# Nanobody mutations at a Persicobacter beta-lactamase surface

The nanobody covered a patch of strands and neighbouring loops on a beta-lactamase from Persicobacter. The strands offered aromatic side chains and exposed backbone, while the loops added polar and positively charged groups. Every structure and binding effect described here was computed, and none was measured.

Target sequence, possibly one domain of the protein: MPTFATFLLLLFFGLPAFTQNIKISDHVFLSPINEHTYLHVSFHEFEGFGKVASNGLLVIKNGKALLVDTPADEPTTIELYDYITSELNAQVTTLIIGHYHADCMAGMPFLQEKGVETISGSKTSSICKNTGKAQSQRKFKKALNFDFEGSKVDCRYLGGGHTEDNIVVYLPEEKILFGGCLVKSLSSKNLGNTEDADLKAWPKTLNKVEKTFPMSKIVIPGHGRSGGMDLILHSMDLLKNHKK

Starting nanobody (VHH), 125 residues: QVQLVESGGGSVQAGGSLRLSCAASGTTDGLDTFGWFRQAPGKEREGVAALEREFDLTYYADSVKGRFTVSLDNAKNTVYLQMNSLKPEDTALYYCAADDDGGMVGLNEGFYDYWGQGTQVTVSA

In silico complex, binder last:
């Protein structure tokens, strides 16, 4: 008698590892970095052009959440906020703004209405005041170090670059540097939009970042894939080739 | 080096379907975005559809929405364009494009560093 081959059906029955991307919507995703830390990635559609991704940081500890930057629009910020509160069961307590552009702070007024403490560099606040935009409640000139649920957070203004006001955020225990738009991904072929940039200061600012945070294991650009300290070197190379 | 090779073009009557394939080879591990473009005789090349790999996001030209579907087979490093309800206006040379920057998905030629040679699609009335 012929023996029928039994096909073994492999089914997904276990919980997935927290290393997979989380789709919140067609506009915003979470990319896990480690147990407590996520990249939030949002896509903003520009008419007739396409969708452009922006990175931010999400730290969750003890049922509380810290954000670095918002998505580039309020509806997408609401989607991110609702997911954190409803699905991750965390209270958003803190927002840090990287610089005054929409891909960092478009959602800040909504988060302020929700009682989130908002933090920026003092130059960001000055630009917002001068342009009639909402300001952060807490500001710093050069540095702000604080404790978030047992994790140290080190915010620094090291000079102009992508904008005159851009800051970086460092998590020393995890050795994560959120460089934002000051830092370009390895796949970036140019500086992108430099209309508001300080091209003279930018190389000096990146040198200060490298000197201040030489032990960074993960460096997060404003757009595109994370990497190591080679993103700082790549950004310097793009600036060198941009001169004249 | 990345090489892109399109196939699946041909002739079809209006209302018909075709599936284009684009096989990527070489150093493909870093490719994060894929696009399909087309150029009709005497016209500028235009974007048709795009796909971003990490988040599975797609973007379509208005002229093809609901008729065309872009997809990716990661195991084969092959991107597809399923073209349904074809019209004579879809007659063109179709190009596959790719890039290693996943920060953008769209129909701007400047998003893509790597290009194929094209495959002809002809739709007769």
């Amino acid at each position: 008698m012929p023996t029928f081959a039994t096909f073994l059906l492999l089914l997904f029955f276990g919980l997935p590892a927290f290393t997979q991307n989380i789709k919140i919507s067609d506009h915003v995703f979470l990319s896990p970095i480690n147990e407590h830390t996520y990249l939030h990635v949002s896509f903003h559609e520009f008419e007739g052009f396409g969708k452009v991704a922006s990175n931010g940081l999400l730290v969750i500890k003890n049922g509380k959440a810290l954000l670095v930057d918002t998505p580039a629009d309020e509806p997408t910020t609401i989607e991110l906020y609702d997911y954190i509160t409803s699905e991750l069961n965390a209270q958003v307590t803190t927002l840090i703004i990287g610089h005054y552009h929409a891909d960092c702070m478009a959602g800040m007024p909504f988060l302020q209405e929700k009682g989130v403490e908002t933090i920026s560099g003092s130059k960001t606040s000055s630009i917002c005041k001068n342009t009639g935009k909402a300001q952060s409640q807490r500001k710093f000139k050069k540095a702000l170090n604080f404790d978030f649920e047992g994790s140290k957070v080190d915010c620094r203004y090291l000079g102009g670059g992508h904008t005159e006001d851009n800051i970086v955020v460092y998590l020393p225990e995890e050795k994560i540097l959120f460089g934002g738009c000051l830092v370009k991904s390895l796949s970036s072929k140019n500086l992108g939009n430099t209309e508001d940039a300080d091209l003279k200061a930018w190389p000096k600012t990146l040198n200060k970042v490298e000197k201040t945070f030489p032990m960074s294991k993960i460096v997060i650009p404003g757009h595109g894939r994370s990497g190591g300290m080679d993103l700082i070197l790549h950004s310097m190379d793009l600036l060198k080739n941009h001169k004249k | 080096q990345v090489q892109l090779v399109e196939s699946g073009g041909g002739s079809v009557q209006a209302g018909g379907s075709l599936r284009l394939s684009c096989a990527a080879s070489g150093t493909t591990d870093g490719l994060d975005t894929f696009g399909w473009f087309r150029q009709a005789p005497g016209k500028e090349r235009e974007g048709v559809a795009a796909l971003e790999r990490e988040f599975d996001l797609t973007y379509y030209a208005d002229s093809v929405k609901g008729r065309f579907t872009v997809s990716l087979d990661n195991a084969k490093n092959t991107v597809y364009l399923q073209m349904n309800s074809l019209k004579p206006e879809d007659t063109a040379l179709y190009y596959c494009a790719a890039d290693d920057d996943g920060g953008m998905v769209g129909l701007n030629e400047g998003f893509y560093d790597y290009w194929g040679q094209g495959t002809q699609v002809t739709v007769s009335a």

Numbering runs sequentially along each chain and follows no antibody scheme. Every mutation was made in the binder, on the baseline, meaning the best design up to that point.

## Trial 1: p.Phe55Gln and p.Leu107Thr

In CDR2, Phe55 lay against target Asn21, Phe29, Val41 and Phe43, while Leu107 in CDR3 grazed target Phe49. Together, the mutations were predicted to leave the binder holding the target far less tightly. No reliable pose emerged. A polar glutamine may have suited the largely hydrophobic patch poorly, though its effect was not isolated.

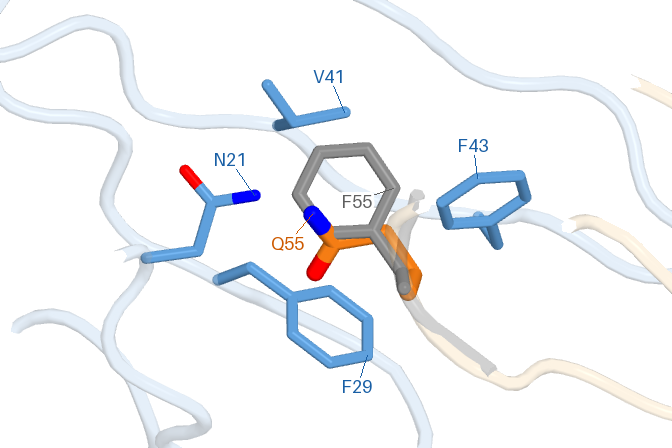
Close-up of p.Phe55Gln laid onto the earlier pose near target Asn21, Phe29, Val41 and Phe43, with the old side chain gray, the new one orange and target residues blue. Here and below, any dashes link polar atoms that lie close in one sampled model; a bond that most other predictions lack is treated as absent in the text.

## Trial 2: p.Asp100Glu

Asp100 in CDR3 formed a salt bridge with target Lys189. The p.Asp100Glu variant was expected to bind about equally well, and the baseline stood. The longer acid lost the bridge and only brushed target Ser187, while binder Leu57 gained contact with target Lys51. The bridge seemed dispensable, perhaps because binder Asp99 and Asp113 also paired with Lys189.

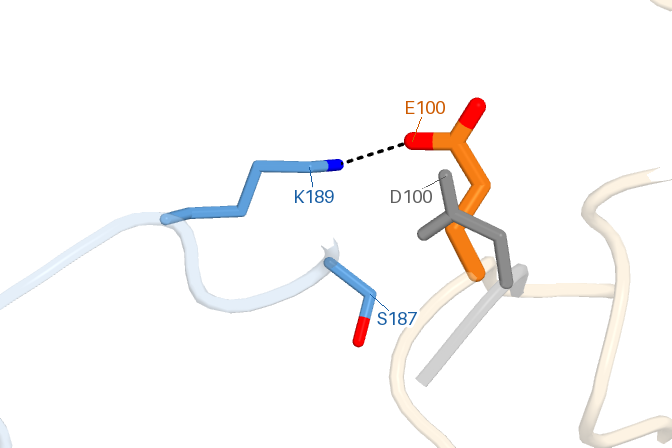
Close-up of p.Asp100Glu with target Ser187 and Lys189.

## Trial 3: p.Gly102Phe, p.Val105Glu and p.Phe111His

Within CDR3, Gly102 skimmed target Phe43, and Phe111 rested on target Phe49. Val105 packed against target Phe43 and Lys51 and shared a backbone hydrogen bond with the latter. Swapping in all three mutations was predicted to make a far weaker binder, with no dependable pose. Crowding at 102, charge beside an aromatic ring at 105 or poorer packing at 111 could each have contributed.

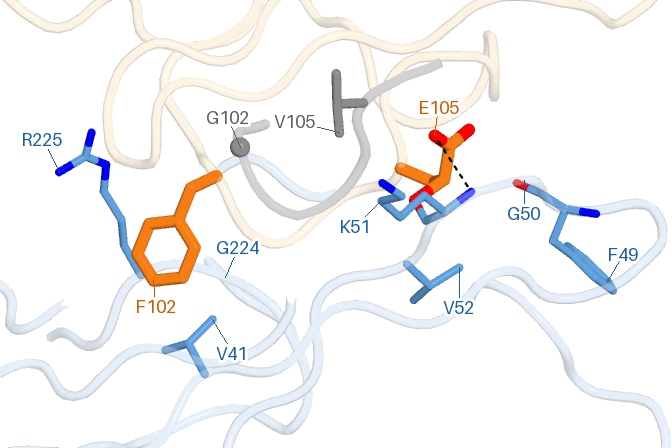
Close-up of p.Gly102Phe and p.Val105Glu with target Val41, Phe49 to Val52, Gly224 and Arg225.

## Trial 4: p.Asp32Glu and p.Tyr59Trp

Asp32 in CDR1 made a salt bridge with target Arg225. Tyr59 in CDR2 hydrogen-bonded to target Glu45 and lay along Glu45, Gly50 and Lys51. Per the model, binding fell far below the baseline, and the binder could not be placed with confidence. Both mutations kept the general chemistry but added size, so fit may have mattered at either site.

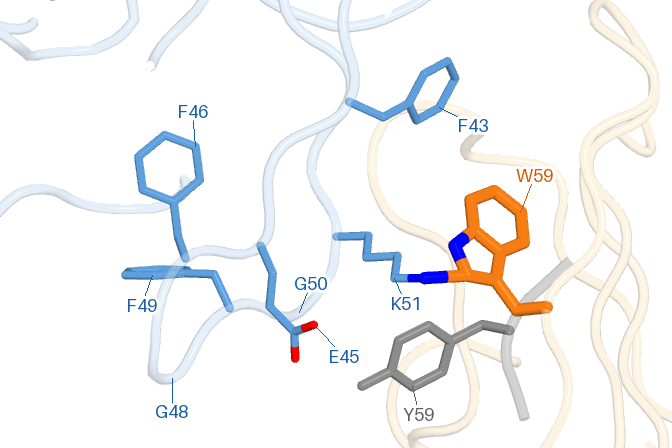
Close-up of p.Tyr59Trp with target Phe43, Glu45, Phe46 and Gly48 to Lys51.

## Trial 5: p.Leu57Gly and p.Asn108Met

Leu57 in CDR2 sat against target Phe29 and Phe43, and Asn108 in CDR3 had only marginal contact with target Phe49. Once both mutations were introduced, the predicted interaction weakened greatly, leaving no trustworthy pose. Glycine may have uncovered the aromatic rings and loosened CDR2, although the methionine could have shared responsibility.

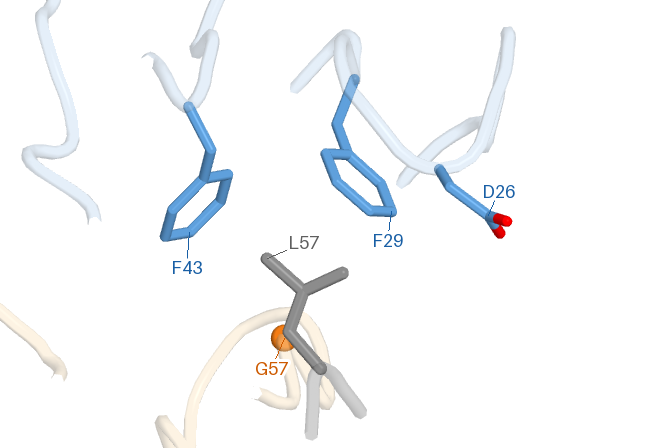
Close-up of p.Leu57Gly with target Asp26, Phe29 and Phe43.

## Trial 6: p.Phe111Trp

Phe111 in CDR3 packed against target Phe49. The mutation was predicted to leave the binder gripping the target more tightly, and this variant became the baseline.

Tryptophan kept Phe49 and also reached target Gly50 and Val52. Binder Tyr59 gained packing against Phe49 and a hydrogen bond to the backbone of target Gly48, while binder Leu107 formed a backbone hydrogen bond with Phe49. The broader ring plausibly seated this stretch of the target more snugly between CDR2 and CDR3.

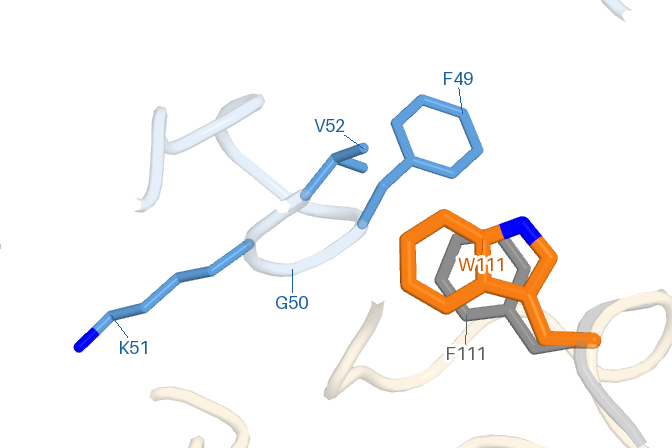
Close-up of p.Phe111Trp with target Phe49, Gly50, Lys51 and Val52.

## Trial 7: p.Thr58Ile

Thr58 in CDR2 lay just within reach of target Lys51. The p.Thr58Ile variant was predicted to bind worse and was dropped. Isoleucine touched Lys51 just as faintly, so the contacts did not explain the loss.

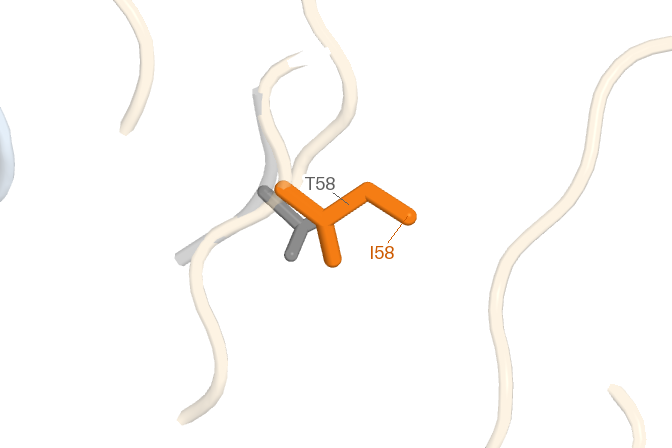
Close-up of p.Thr58Ile, with no target residue near enough to be drawn.

## Trial 8: p.Asp100Ser

Asp100 still paired with target Lys189. Swapping in serine was predicted to give about as good a binder, so the baseline was retained. Ser100 only grazed target Ser187, and binder Asp101 lost its packing there. As with glutamate, giving up this salt bridge appeared to cost little.

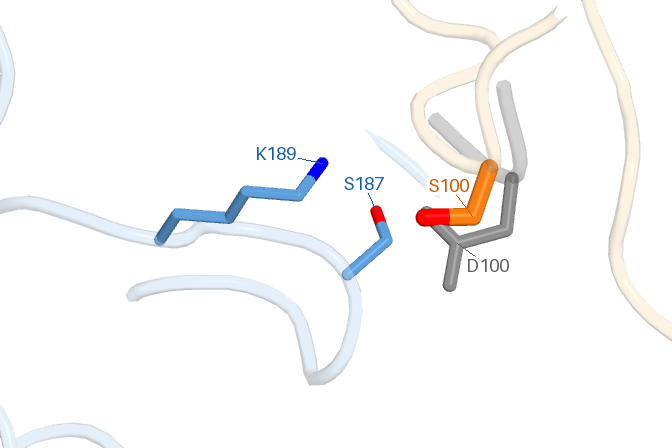
Close-up of p.Asp100Ser with target Ser187 and Lys189.

## Trial 9: p.Phe55Leu and p.Met104Tyr

Phe55 covered target Asn21, Phe29, Val41 and Phe43, while Met104 in CDR3 lightly touched target Lys51 and Val52. Per the model, binding moved downward, and the pair was discarded.

Leu55 kept Phe29 and Phe43 but shifted toward target Lys23, His27 and Val28, making a backbone hydrogen bond with Lys23. Tyr104 packed against target Phe49 and hydrogen-bonded to its backbone. Among other rearrangements, binder Glu54 lost a hydrogen bond to target Asn21, Leu57 left target Phe29, and Tyr59 stopped packing against target Glu45. The new contacts apparently did not make up for the disturbed CDR2.

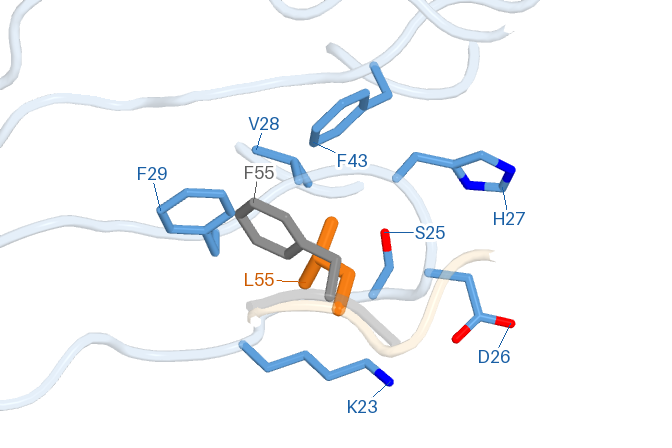
Close-up of p.Phe55Leu, with the old binder laid onto the new pose, near target Lys23, Ser25 to Phe29 and Phe43.

## Trial 10: p.Phe55Leu

Here Phe55, lying against target Asn21, Phe29, Val41 and Phe43, was changed alone. Once leucine was introduced, the predicted interaction weakened sharply, and no credible pose remained. Hydrophobicity alone seemed insufficient where a flat ring had met the target's phenylalanines. The comparison also suggested that Tyr104 had cushioned the loss in trial 9.

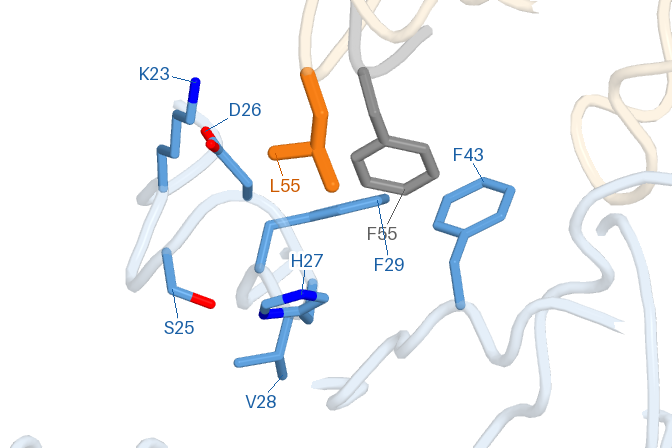
Close-up of p.Phe55Leu with target Lys23, Ser25 to Phe29 and Phe43.

## Trial 11: p.Asp100Thr and p.Gly103Ser

Asp100 bridged to target Lys189, and Gly103, further along CDR3, shared a backbone hydrogen bond with target Ala53. The mutations were expected to leave the binder holding the target more tightly, and both entered the baseline.

Thr100 merely brushed target Ser187 and Lys189. Ser103 preserved the backbone bond and added packing against target His223. A small side chain filling spare room was a plausible explanation, but neither mutation was tried alone.

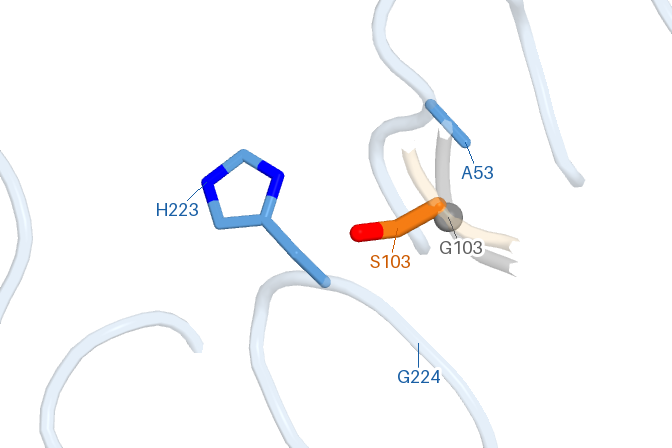
Close-up of p.Gly103Ser with target Ala53, His223 and Gly224.

## Trial 12: p.Asp32His, p.Tyr59Gln and p.Gly102Ile

Asp32 paired with target Arg225, and Gly102 skimmed target Phe43. Tyr59 lay across target Glu45, Phe49, Gly50 and Lys51 and hydrogen-bonded to the Gly48 backbone. The triple variant was computed to bind far worse and was set aside.

His32 traded the salt bridge for a hydrogen bond and packing with Arg225, Gln59 made only faint contacts, and Ile102 met target Gly224 and Arg225. Binder Val105 lost target Phe43, and Trp111 lost target Gly50. Removing both a charge pair and the tyrosine's broad face may have outweighed the added packing.

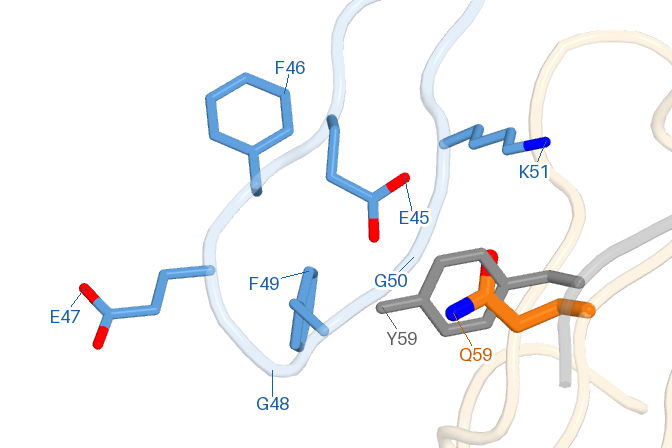
Close-up of p.Tyr59Gln with target Glu45 through Lys51.

## Trial 13: p.Phe55Met and p.Tyr59Asn

Phe55 occupied the patch around target Phe29 and Phe43, while Tyr59 spanned target Glu45 and Gly48 to Lys51. Swapping in methionine and asparagine was expected to leave a much weaker binder, and its pose was unresolved. Neither a flexible chain nor a short amide offers a flat aromatic face, which probably mattered at one or both sites.

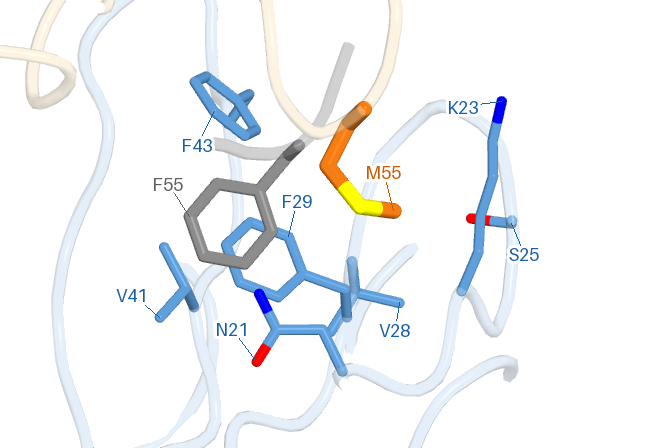
Close-up of p.Phe55Met with target Asn21, Lys23, Ser25, Val28, Phe29, Val41 and Phe43.

## Trial 14: p.Asp101Ser

Asp101 in CDR3 rested against target Ser187. Per the model, binding after p.Asp101Ser moved downward, so the aspartate stayed. Serine scarcely reached Ser187, and binder Val105 lost its packing against target Phe43. The aspartate may have helped hold CDR3 in shape, or its charge may have suited the nearby target Lys189.

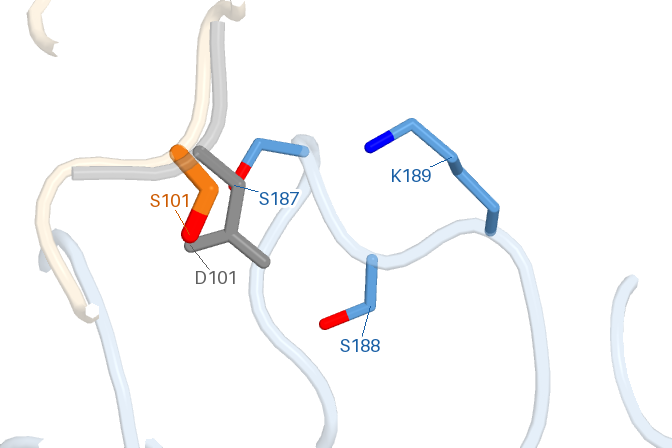
Close-up of p.Asp101Ser with target Ser187, Ser188 and Lys189.

## Trial 15: p.Tyr59His and p.Ser103Asn

Tyr59 contacted target Glu45 and Gly48 to Lys51, while Ser103 bonded to the backbone of target Ala53 and touched target His223. Once both mutations were introduced, the modelled interaction weakened greatly, and they were rejected.

Asn103 kept the serine's contacts, but His59 packed only against target Gly50 and lost the hydrogen bond. Binder Trp111 left Gly50, while Met104 gained target Val52. The contacts pointed toward histidine's shorter reach, without ruling out a cost from asparagine.

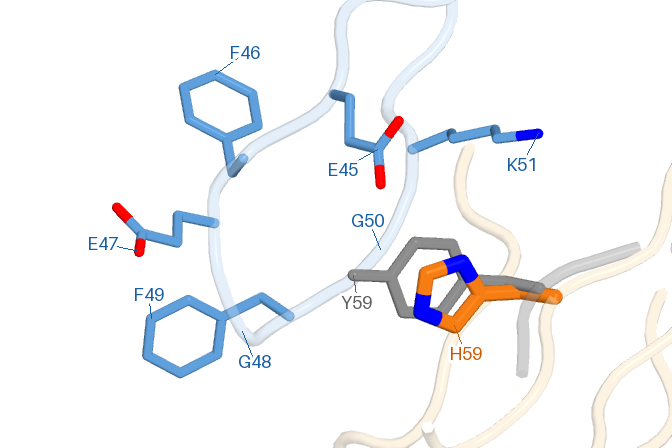
Close-up of p.Tyr59His with target Glu45 through Lys51.

## Trial 16: p.Leu57Val

Leu57 packed against target Phe29 and Phe43. The mutation was predicted to tighten the binder's grip on the target, and it joined the baseline.

Valine kept both rings and added target Lys51, although binder Trp111 withdrew from target Gly50 and Val52. A compact, branched side chain may have let CDR2 settle more comfortably while still supplying the hydrophobic cover that glycine lacked.

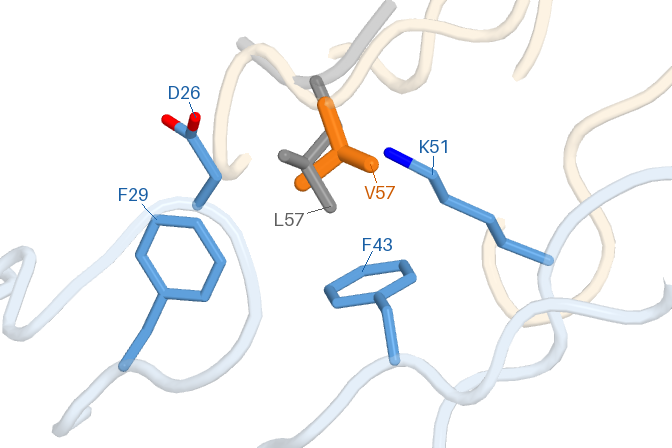
Close-up of p.Leu57Val with target Asp26, Phe29, Phe43 and Lys51.

## Trial 17: p.Glu52His, p.Gly106Thr and p.Asn108Arg

Glu52 in CDR2 lay against target Phe43. In CDR3, Gly106 grazed target Phe49 and Gly50, and Asn108 grazed Phe49. This variant was predicted to bind better, and all three mutations were kept.

His52 maintained the Phe43 contact, Thr106 hydrogen-bonded to the Phe49 backbone, and Arg108 packed against Phe49. Binder Met104 gained target Val52, while Val57 lost target Lys51. Closer engagement of Phe49 could have helped, as could removing an acid beside Phe43, but their contributions were not separated.

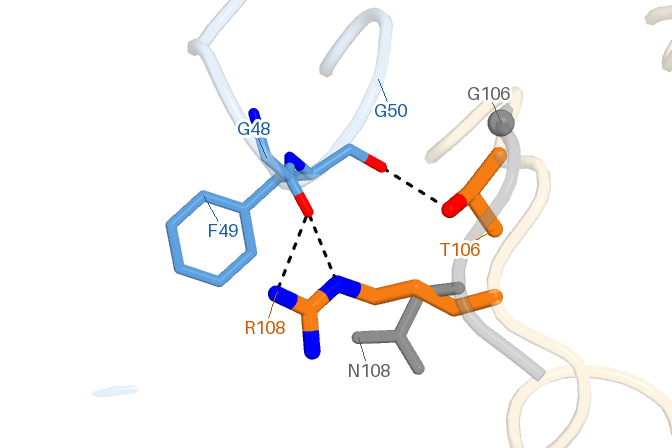
Close-up of p.Gly106Thr and p.Asn108Arg with target Gly48, Phe49 and Gly50.

## The final design

The best design came from trial 17 and carried p.Glu52His, p.Leu57Val, p.Asp100Thr, p.Gly103Ser, p.Gly106Thr, p.Asn108Arg and p.Phe111Trp. It was predicted to bind far better than the start, with a confidently modelled interface.

Final sequence: QVQLVESGGGSVQAGGSLRLSCAASGTTDGLDTFGWFRQAPGKEREGVAALHREFDVTYYADSVKGRFTVSLDNAKNTVYLQMNSLKPEDTALYYCAADTDGSMVTLREGWYDYWGQGTQVTVSA

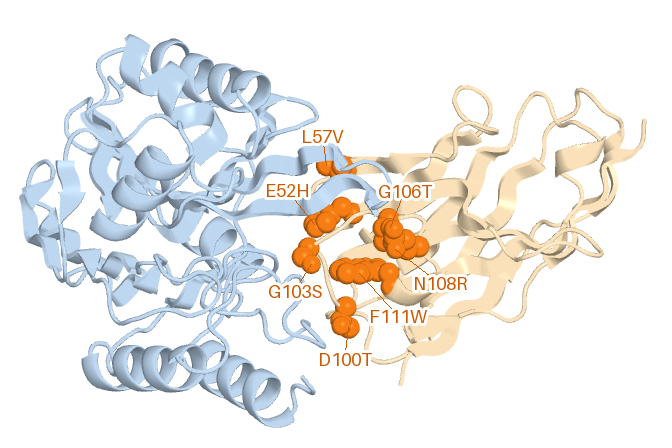
The whole final complex, with the target pale blue, the binder pale orange and the side chains that differ from the start as orange spheres.

## What the target wanted from a binder

The predictions favored hydrophobic cover over target Phe29, Val41 and Phe43, supplied by binder Phe55 and a compact Val57, with His52 and Val105 also on Phe43. They favored keeping Tyr59 along target Glu45, Gly50 and Lys51. Every variant replacing Phe55 or Tyr59 had weaker predicted binding, though only p.Phe55Leu was tested alone.

In CDR3, the favored design kept backbone hydrogen bonds from binder Ser103 to target Ala53 and from Val105 to target Lys51. It surrounded target Phe49 with Met104, a hydrogen-bonding Thr106 and a long Arg108. Tryptophan was favored at 111, although it was no longer a main contact in the final model.

Binder Asp32 remained paired with target Arg225, as did Asp99 and Asp113 with target Lys189, while position 100 needed no acid. The predictions argued against leucine at 55, isoleucine at 58 and serine at 101. Bulk at 102, glycine at 57 and an acid at 105 also looked risky, but appeared only alongside other mutations.